# A nanobody against the bacterial UPF0102 protein NCTC12388_03338

This site on the bacterial UPF0102 protein NCTC12388_03338 posed a problem of mixed chemistry. A binder had to cover leucines on a helix and a nearby strand while accommodating the charged and polar side chains around them, which are costly to strip of water without supplying a partner.

Target sequence: MTQEKGRVAEEKALAYLTKQRLKLVMKNYHCRFGEIDLIMNDSNYLVFIEVRSRASNQFGGGISSVTYTKRQKILKTAGCFLLEHQKYNQFALRFDVVSIDGKSASISWIKDAFGTDY

Starting nanobody (VHH): QLQLQESGPGLVKPSETLSLTCTVSGGSINSEYAFWGWIRQPPGKGLEWIGDIFNYKYTYYNPSLENRVTISVDTSKNQFSLKLSSVTAADTAVYYCARRELFSGSPVPRRVRGQGTLVTVSS

The predicted pose of the binder on its target:
């Protein structure tokens, strides 16, 4: 995904999720393990969000296209964030995927798409 | 079943360093998704978070203590430790080691805590 397309997709996801009453905590967080596109607050949840283009994400491929390696990087990167921001220690954690169709701009939001318990 | 056990001297003189070890059994300290931490409860007061270590080397300490605290891991012994320097009577407390799992799908975080050990700072 090009940097311009990635930035556009992230802004669309942010706008969509803000309309769903999530509050922005941070964009484009990174550490040595990787990066997280959006971090948002949903009531008692701290939500780590991966934004994807649908051009690479068919229906069955949406969850499967976030590879095991990518999931592990996201999980470890979230760990860095939580270490630095102790005020979220009492929050439940959730890992969501937002897919955006490059042609129609339709948005698919998969809540709780992965975690360590699976 | 994962269990945590604190060990170390129960009496420490003022200005010295408090040193505690937490031994992990029934599981491995090598979990990449766990926070290993220390909490204390001074007499008659609530729990106070001391600090955590994540992924063997990434630490964050309570800002009120950070100049005096070191948390480290010894993977060969399946242990992690607390050092708190320059102690005073205010550091008298029951000290607990704890694990928090990073990636629970549950709205209630899963935590495992030791039974605690009293450390008294007295001349």
């Amino acid at each position: 995904m090009t940097q311009e397309k990635g930035r556009v997709a992230e802004e669309k996801a942010l706008a969509y999720l803000t309309k769903q009453r999530l509050k922005l905590v941070m964009k484009n967080y990174h550490c040595r393990f990787g990066e997280i596109d959006l971090i948002m607050n949903d009531s008692n949840y701290l939500v780590f969000i991966e934004v994807r283009s649908r051009a690479s994400n068919q229906f069955g491929g949406g969850i499967s296209s976030v590879t095991y390696t990518k999931r592990q990087k996201i999980l470890k990167t979230a760990g860095c964030f939580l270490l630095e921001h102790q005020k979220y220690n009492q929050f439940a954690l959730r890992f969501d995927v937002v897919s955006i169709d490059g042609k129609s701009a339709s948005i698919s939001w998969i809540k709780d798409a992965f975690g360590t318990d699976y | 079943q994962l269990q945590l056990q604190e060990s170390g001297p129960g009496l420490v003189k003022p200005s010295e360093t408090l040193s505690l070890t937490c031994t992990v059994s029934g599981g491995s300290i090598n979990s990449e998704y766990a926070f290993w931490g220390w909490i204390r409860q001074p007499p008659g007061k609530g729990l106070e978070w001391i600090g955590d270590i994540f992924n063997y080397k990434y630490t964050y300490y309570n800002p009120s203590l950070e100049n005096r605290v070191t948390i480290s891991v010894d993977t060969s012994k399946n242990q992690f430790s607390l050092k708190l320097s320059s102690v005073t009577a205010a550091d008298t407390a029951v000290y607990y080691c704890a694990r928090r799992e990073l990636f629970s799908g549950s709205p209630v975080p899963r935590r495992v805590r030791g039974q605690g050990t009293l450390v008294t700072v007295s001349s």

All structures and binding outcomes here were computed, and none was measured. Numbering runs sequentially along each chain, without an antibody scheme.

In the starting model, CDR1 lay against the target helix running through Gln72 and Leu83. CDR2 reached both that helix and the target's Arg32–Phe33 loop, while CDR3 met target Asn89 and Leu93. Each variant was built on and compared with the baseline, the best design up to that point.

## Variant 1: CDR1 and CDR2

The p.Tyr33Phe + p.Tyr60Lys variant was predicted to bind better and became the baseline. Without its hydroxyl, binder residue 33 lost a hydrogen bond to target Gln72 and contact with Thr116, but stayed against Leu75. Binder Lys60 kept target Leu83 and released Gln86, while binder Leu102 gained target Leu75 and Ala78. Closer nonpolar packing may have helped, though neither swap was isolated.

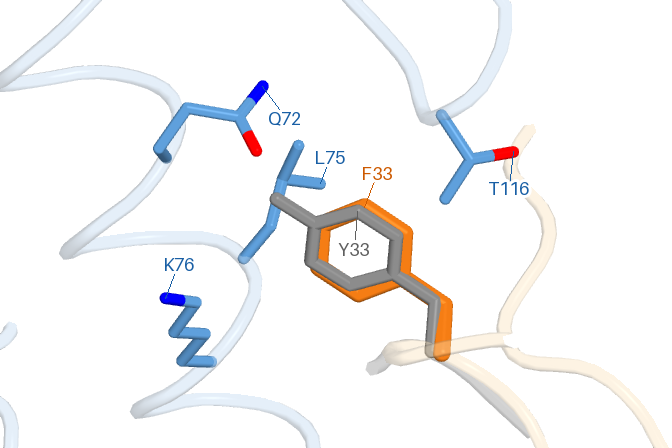
The p.Tyr33Phe swap, with the old side chain gray, the new one orange, and target Gln72, Leu75, Lys76 and Thr116 blue. Dashes in these pictures mark polar contacts in a single prediction; the description keeps to bonds found in a majority of the models.

## Variant 2: CDR2 and CDR3

Swapping in p.Phe54Glu + p.Arg100Leu gave a far weaker predicted binder, and the baseline stood. No reliable pose emerged. Binder Phe54 had covered target Lys76, Gly79 and Leu83, and binder Arg100 had hydrogen-bonded to target Asn89. Either placing a charge on that largely nonpolar helix face or removing the hydrogen-bond donor could have been responsible.

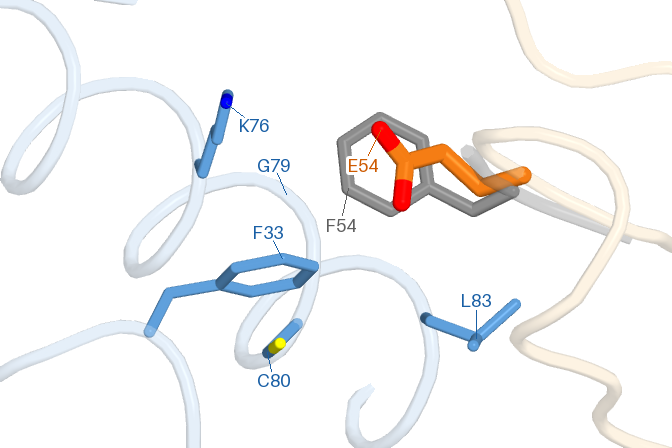
The p.Phe54Glu swap laid onto the earlier pose, beside target Lys76, Gly79 and Leu83.

## Variant 3: CDR2

The pair p.Asn55Asp + p.Tyr58Phe left the modelled hold looser and was dropped. Binder Asp55 stayed against target Phe33 and added a salt bridge to Lys76. Binder Phe58 still lay on target Arg32 and Phe33 but lacked the hydroxyl that had bonded to Arg32. The new salt bridge apparently could not offset that loss or the cost of desolvating a carboxylate.

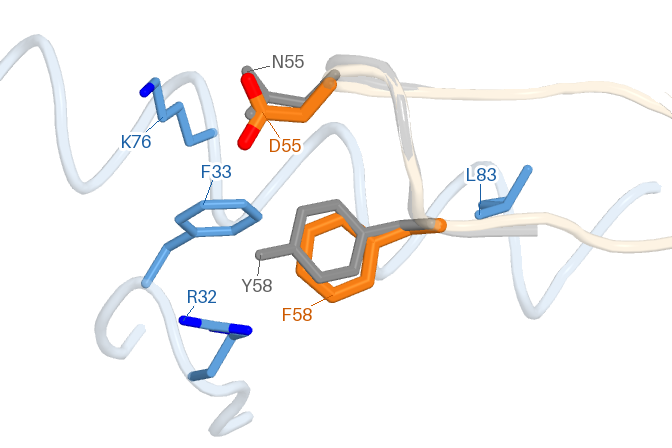
The p.Asn55Asp + p.Tyr58Phe swaps with target Arg32, Phe33, Lys76 and Leu83.

## Variant 4: CDR2 and CDR3

After p.Asp52Thr + p.Ser106Glu, the complex was expected to form about as readily, so the baseline stayed. Binder Asp52 had only grazed target Leu83 and Gln86, whereas threonine settled against Leu83. Binder residue 106 remained peripheral, near target Ala92. Binder Leu102 lost target Ala78 and a backbone hydrogen bond to Thr116, perhaps cancelling any gain.

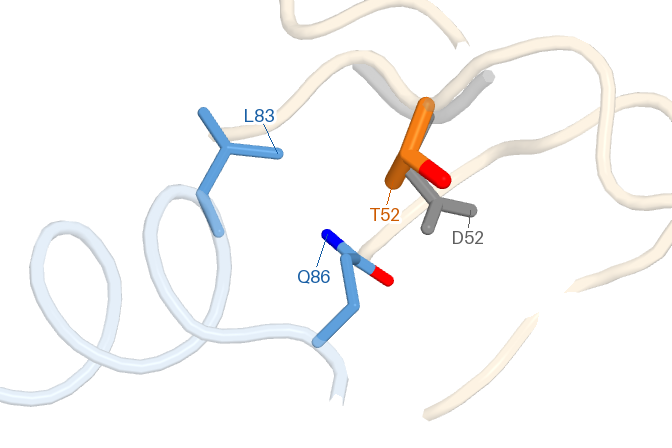
The p.Asp52Thr swap beside target Leu83 and Gln86.

## Variant 5: CDR2 and CDR3

For p.Asp52Tyr + p.Pro107Leu, computed binding was far worse, and neither swap was kept. The binder could not be placed with confidence. Both original residues had made only glancing contacts, Asp52 near target Leu83 and Pro107 near target Tyr45 and Gln90, so lost contacts explained little. Crowding by tyrosine or loss of proline's loop constraint was plausible.

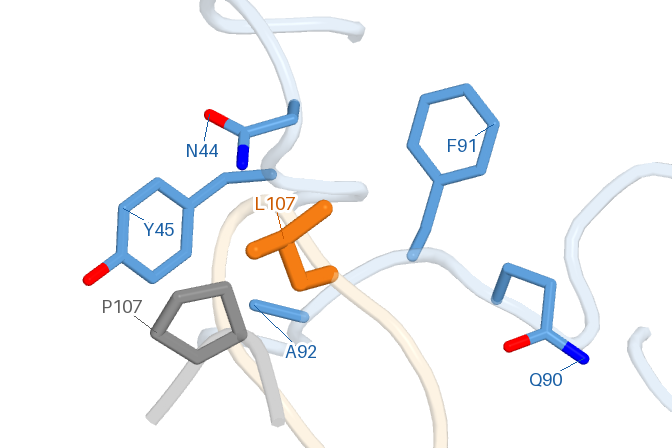
The p.Pro107Leu swap laid onto the earlier pose, near target Asn44, Tyr45, Gln90 and Ala92.

## Variant 6: CDR3

With p.Leu102Gly + p.Ser104Pro, the binder ended up far weaker in prediction and was set aside. It had no dependable pose. Binder Leu102 had bridged target Leu75, Ala78, Leu93 and Thr116, and binder Ser104 had rested on target Phe95. Glycine removes a side chain and loosens the backbone, while proline restricts it and removes an amide hydrogen, so either could have disrupted the loop.

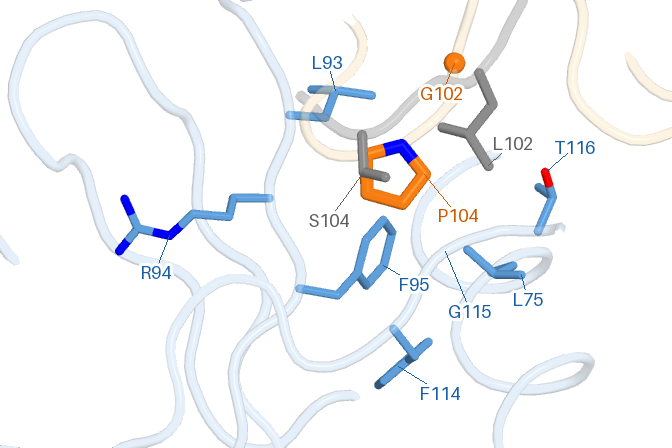
The p.Leu102Gly + p.Ser104Pro swaps with target Leu75, Leu93, Phe95 and Thr116.

## Variant 7: CDR2

The single swap p.Phe54Tyr loosened the predicted hold and was not retained. The ring still covered target Gly79 and Leu83, added Cys80, and traded packing on Lys76 for a hydrogen bond to its backbone. Binder Leu102 shifted from target Leu75 to Leu82. Accommodating a hydroxyl against the helix seemingly cost more than its bond returned.

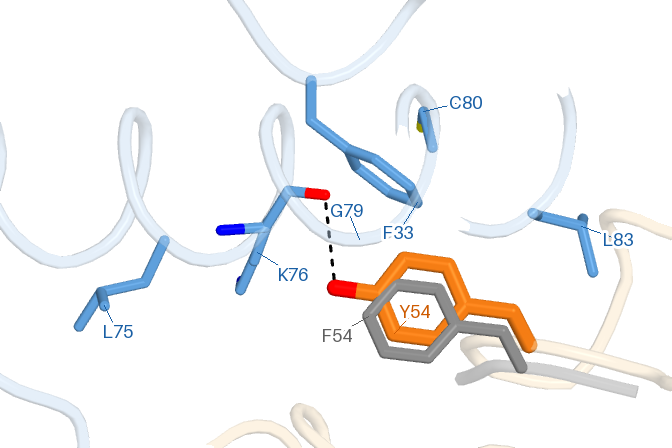
The p.Phe54Tyr swap against target Lys76, Gly79, Cys80 and Leu83.

## Variant 8: CDR2 and CDR3

With p.Lys60Tyr + p.Ser104Gly, the complex was predicted to form less readily, leaving the baseline unchanged. Binder Tyr60 kept target Leu83 and added Glu84. Binder Gly104 lost target Phe95 and merely brushed Thr116, while binder Leu102 lost its packing against target Ala78, Leu93 and Thr116. The losses clustered in CDR3, suggesting that glycine had unsettled that loop.

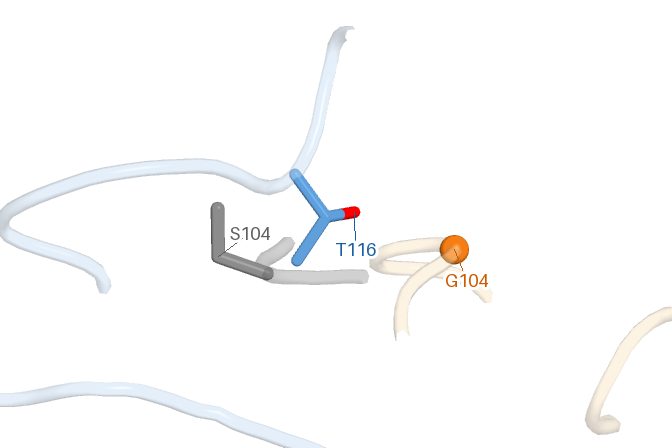
The p.Ser104Gly swap near target Thr116, with the old binder laid onto the new pose.

## Variant 9: CDR2 and CDR3

The p.Tyr58Leu + p.Ser106Tyr variant bound about as well in the model and was not adopted. Binder Leu58 preserved packing on target Arg32 and Phe33 without the hydrogen bond to Arg32, suggesting that this bond was dispensable here. Binder Tyr106 only skimmed target Tyr45 and Ala92. Binder Leu102 lost target Ala78 and its backbone bond to Thr116.

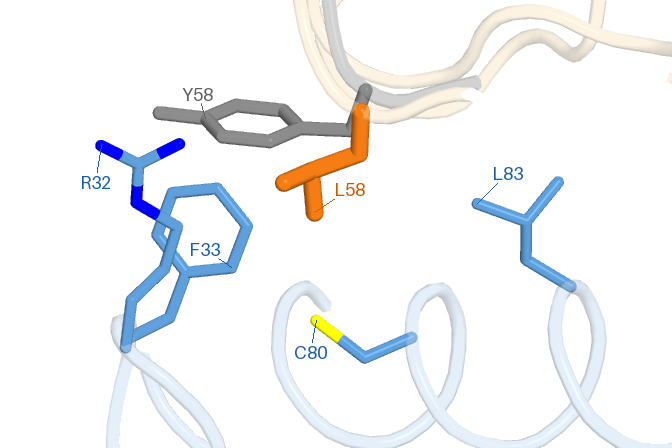
The p.Tyr58Leu swap with target Arg32, Phe33, Cys80 and Leu83.

## Variant 10: CDR3

Swapping in p.Ser106Arg left predicted binding much like that of the baseline, which remained in place. The arginine made only marginal contact with target Ala92 and Leu93, consistent with a tolerant edge position. Binder Tyr58 moved from target Arg32 and Phe33 to Cys80 and Leu83 without evident benefit.

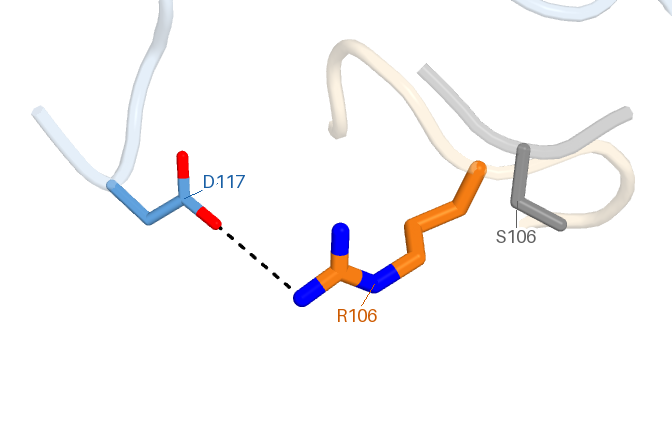
The p.Ser106Arg swap with target Asp117.

## Variant 11: CDR1 and CDR3

Together, p.Glu32Asp + p.Leu102Ile left the computed hold looser, and both were discarded. Binder Asp32 turned a faint contact with target Lys76 into a salt bridge. Binder Ile102 touched only target Gly79, giving up Leu75, Ala78, Leu93 and Thr116, including the backbone bond. Isoleucine's branching near the backbone may have fitted poorly, although the aspartate could not be cleared of blame.

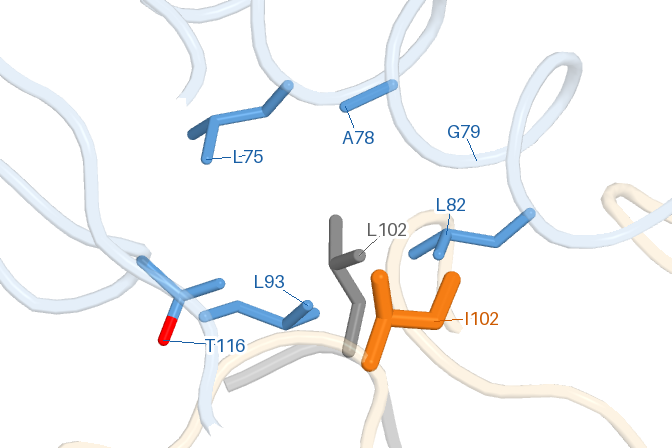
The p.Leu102Ile swap among target Leu75, Ala78, Gly79, Leu93 and Thr116.

## Variant 12: CDR1 and CDR3

After p.Glu32Asp + p.Gly105Phe, the complex was expected to form far less readily, and the baseline held. No trustworthy pose was found. Binder Glu32 had been peripheral, but binder Gly105 had shared a backbone hydrogen bond with target Leu93. A bulky ring probably obstructed that close approach to the strand, though it was never tested alone.

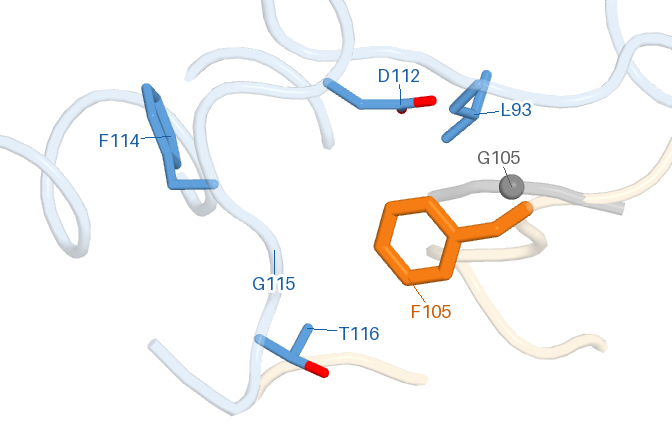
The p.Gly105Phe swap near target Leu93, Phe114, Gly115 and Thr116.

## Variant 13: CDR2 and CDR3

For p.Lys57Asp + p.Ser106Arg, predicted binding improved, and both swaps entered the baseline. Binder Lys57 had put a positive charge near target Arg32, and aspartate replaced that repulsion with a salt bridge. Binder Arg106 still only grazed target Ala92 and had been neutral alone, so the charge reversal was the likely cause. Binder Asp52 and Tyr58 also gained packing on the target helix, while binder Leu102 lost target Ala78 and its bond to Thr116.

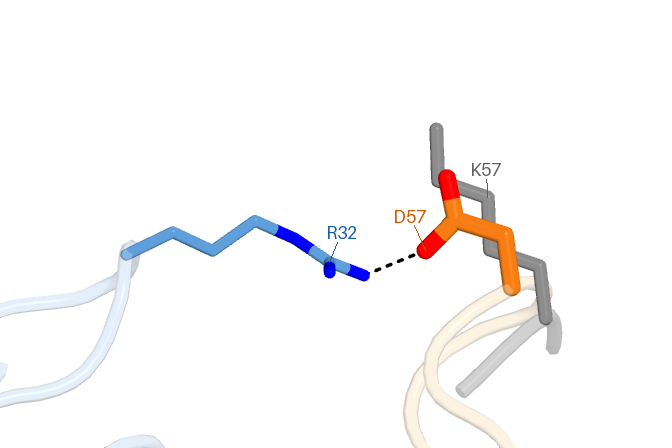
The p.Lys57Asp swap beside target Arg32.

## Variant 14: CDR2

Introducing p.Asn55Phe produced a weaker predicted binder that was not carried forward. The ring kept contact with target Phe33 and also leaned on Lys76, while the salt bridge that binder Glu32 made to that lysine in the baseline disappeared. The ring may have crowded a charged group better served by polar neighbours.

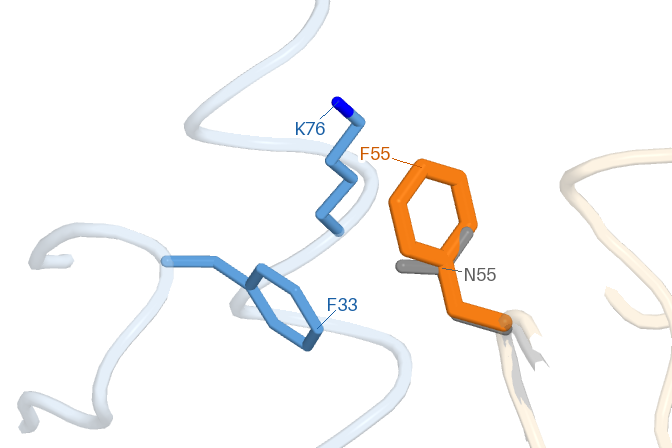
The p.Asn55Phe swap with target Phe33 and Lys76.

## Variant 15: CDR3

The p.Leu102Pro swap left the modelled hold about as it was, and leucine stayed. Proline exchanged target Leu75, Leu93 and Thr116 for Leu82, and binder Glu32 lost its salt bridge. However, binder Phe103 moved onto target Leu75 and Ala78, and binder Phe35 gained target Leu82. These aromatics apparently compensated, so covering the patch may have mattered more than which residue did it.

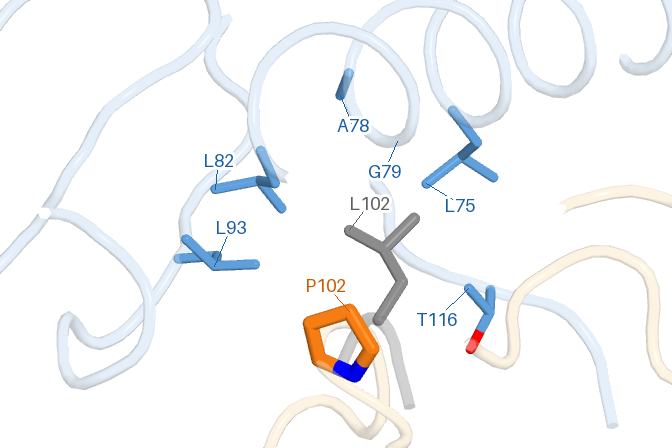
The p.Leu102Pro swap among target Leu75, Ala78, Leu82, Leu93 and Thr116.

## Variant 16: CDR2

With p.Lys60Tyr alone, the complex was predicted to form more readily, making this the baseline. Tyrosine kept target Leu83 and replaced a salt bridge to Glu84 with packing. Binder Ser104 gained a hydrogen bond to target Thr116, and binder Arg106 settled onto target Tyr45 and Ala92. The broad ring seemingly suited this end of the helix. In hindsight, that pointed to p.Tyr33Phe for the gain in variant 1 and p.Ser104Gly for the loss in variant 8, although the backgrounds differed.

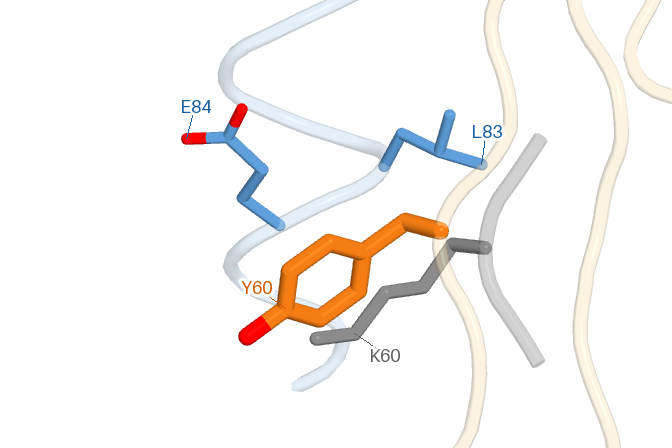
The p.Lys60Tyr swap beside target Leu83 and Glu84.

## Variant 17: CDR2

The p.Tyr58Met variant was computed to bind far worse and was rejected. Methionine retained target Arg32, Cys80 and Leu83 but lost Phe33 and a hydrogen bond to Glu84. Binder Asp52, Phe54 and Ser104 also lost contacts. Leucine had been tolerated earlier, so tyrosine may have become important only once it spanned the target's loop and helix, or methionine may have been too flexible.

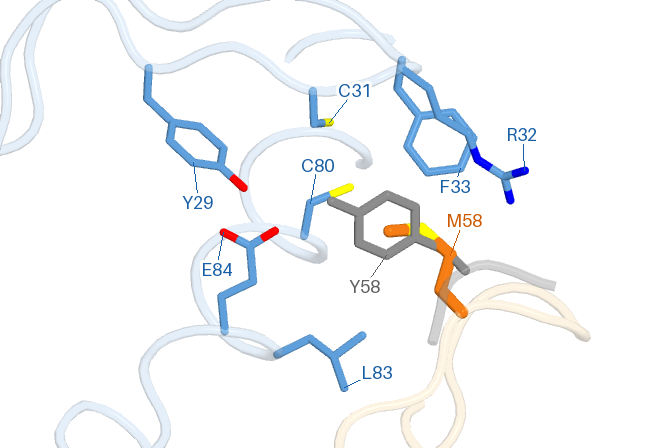
The p.Tyr58Met swap with target Arg32, Phe33, Cys80, Leu83 and Glu84.

## The resulting design

Variant 16 was the best overall, carrying p.Tyr33Phe + p.Lys57Asp + p.Ser106Arg, with position 60 back at tyrosine. Its predicted binding was far better than the starting design's, although the interface was modelled with only moderate confidence.

Final sequence: QLQLQESGPGLVKPSETLSLTCTVSGGSINSEFAFWGWIRQPPGKGLEWIGDIFNYDYTYYNPSLENRVTISVDTSKNQFSLKLSSVTAADTAVYYCARRELFSGRPVPRRVRGQGTLVTVSS

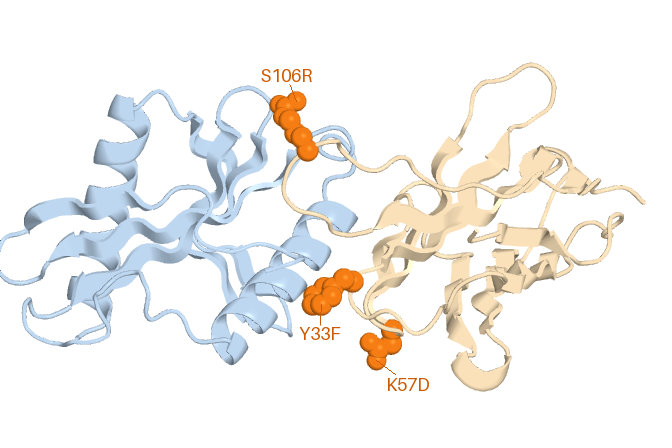
The final complex, with the target pale blue, the binder pale orange, and side chains that differ from the start as orange spheres.

## What this target wanted

The predictions favored aromatic cover of the target helix from Leu75 to Glu84, supplied by binder Phe33, Phe35, Phe54, Tyr58 and Tyr60. Hydroxyls were a local matter: binder position 54 fared better without one, while that of Tyr58 found a partner in target Glu84. Around this cover, the favored design set binder Asp57 against target Arg32 and binder Glu32 against target Lys76, with a small neutral asparagine at binder position 55.

In CDR3, the predictions favored nonpolar cover of target Leu75, from binder Leu102 or about equally from Phe103 beside Pro102. They also favored keeping binder Ser104 and Gly105, which hydrogen-bonded to target Thr116 and Leu93 respectively. Binder position 106 tolerated varied chemistry.

The clearest things to avoid in the binder were tyrosine at 54, phenylalanine at 55, methionine at 58 and a positive charge at 57. Paired swaps also cautioned against charge at 54, bulk at 52 or 105, glycine or isoleucine at 102, and replacing Arg100, Ser104 or Pro107. An added hydrogen bond or salt bridge did not by itself ensure better predicted binding.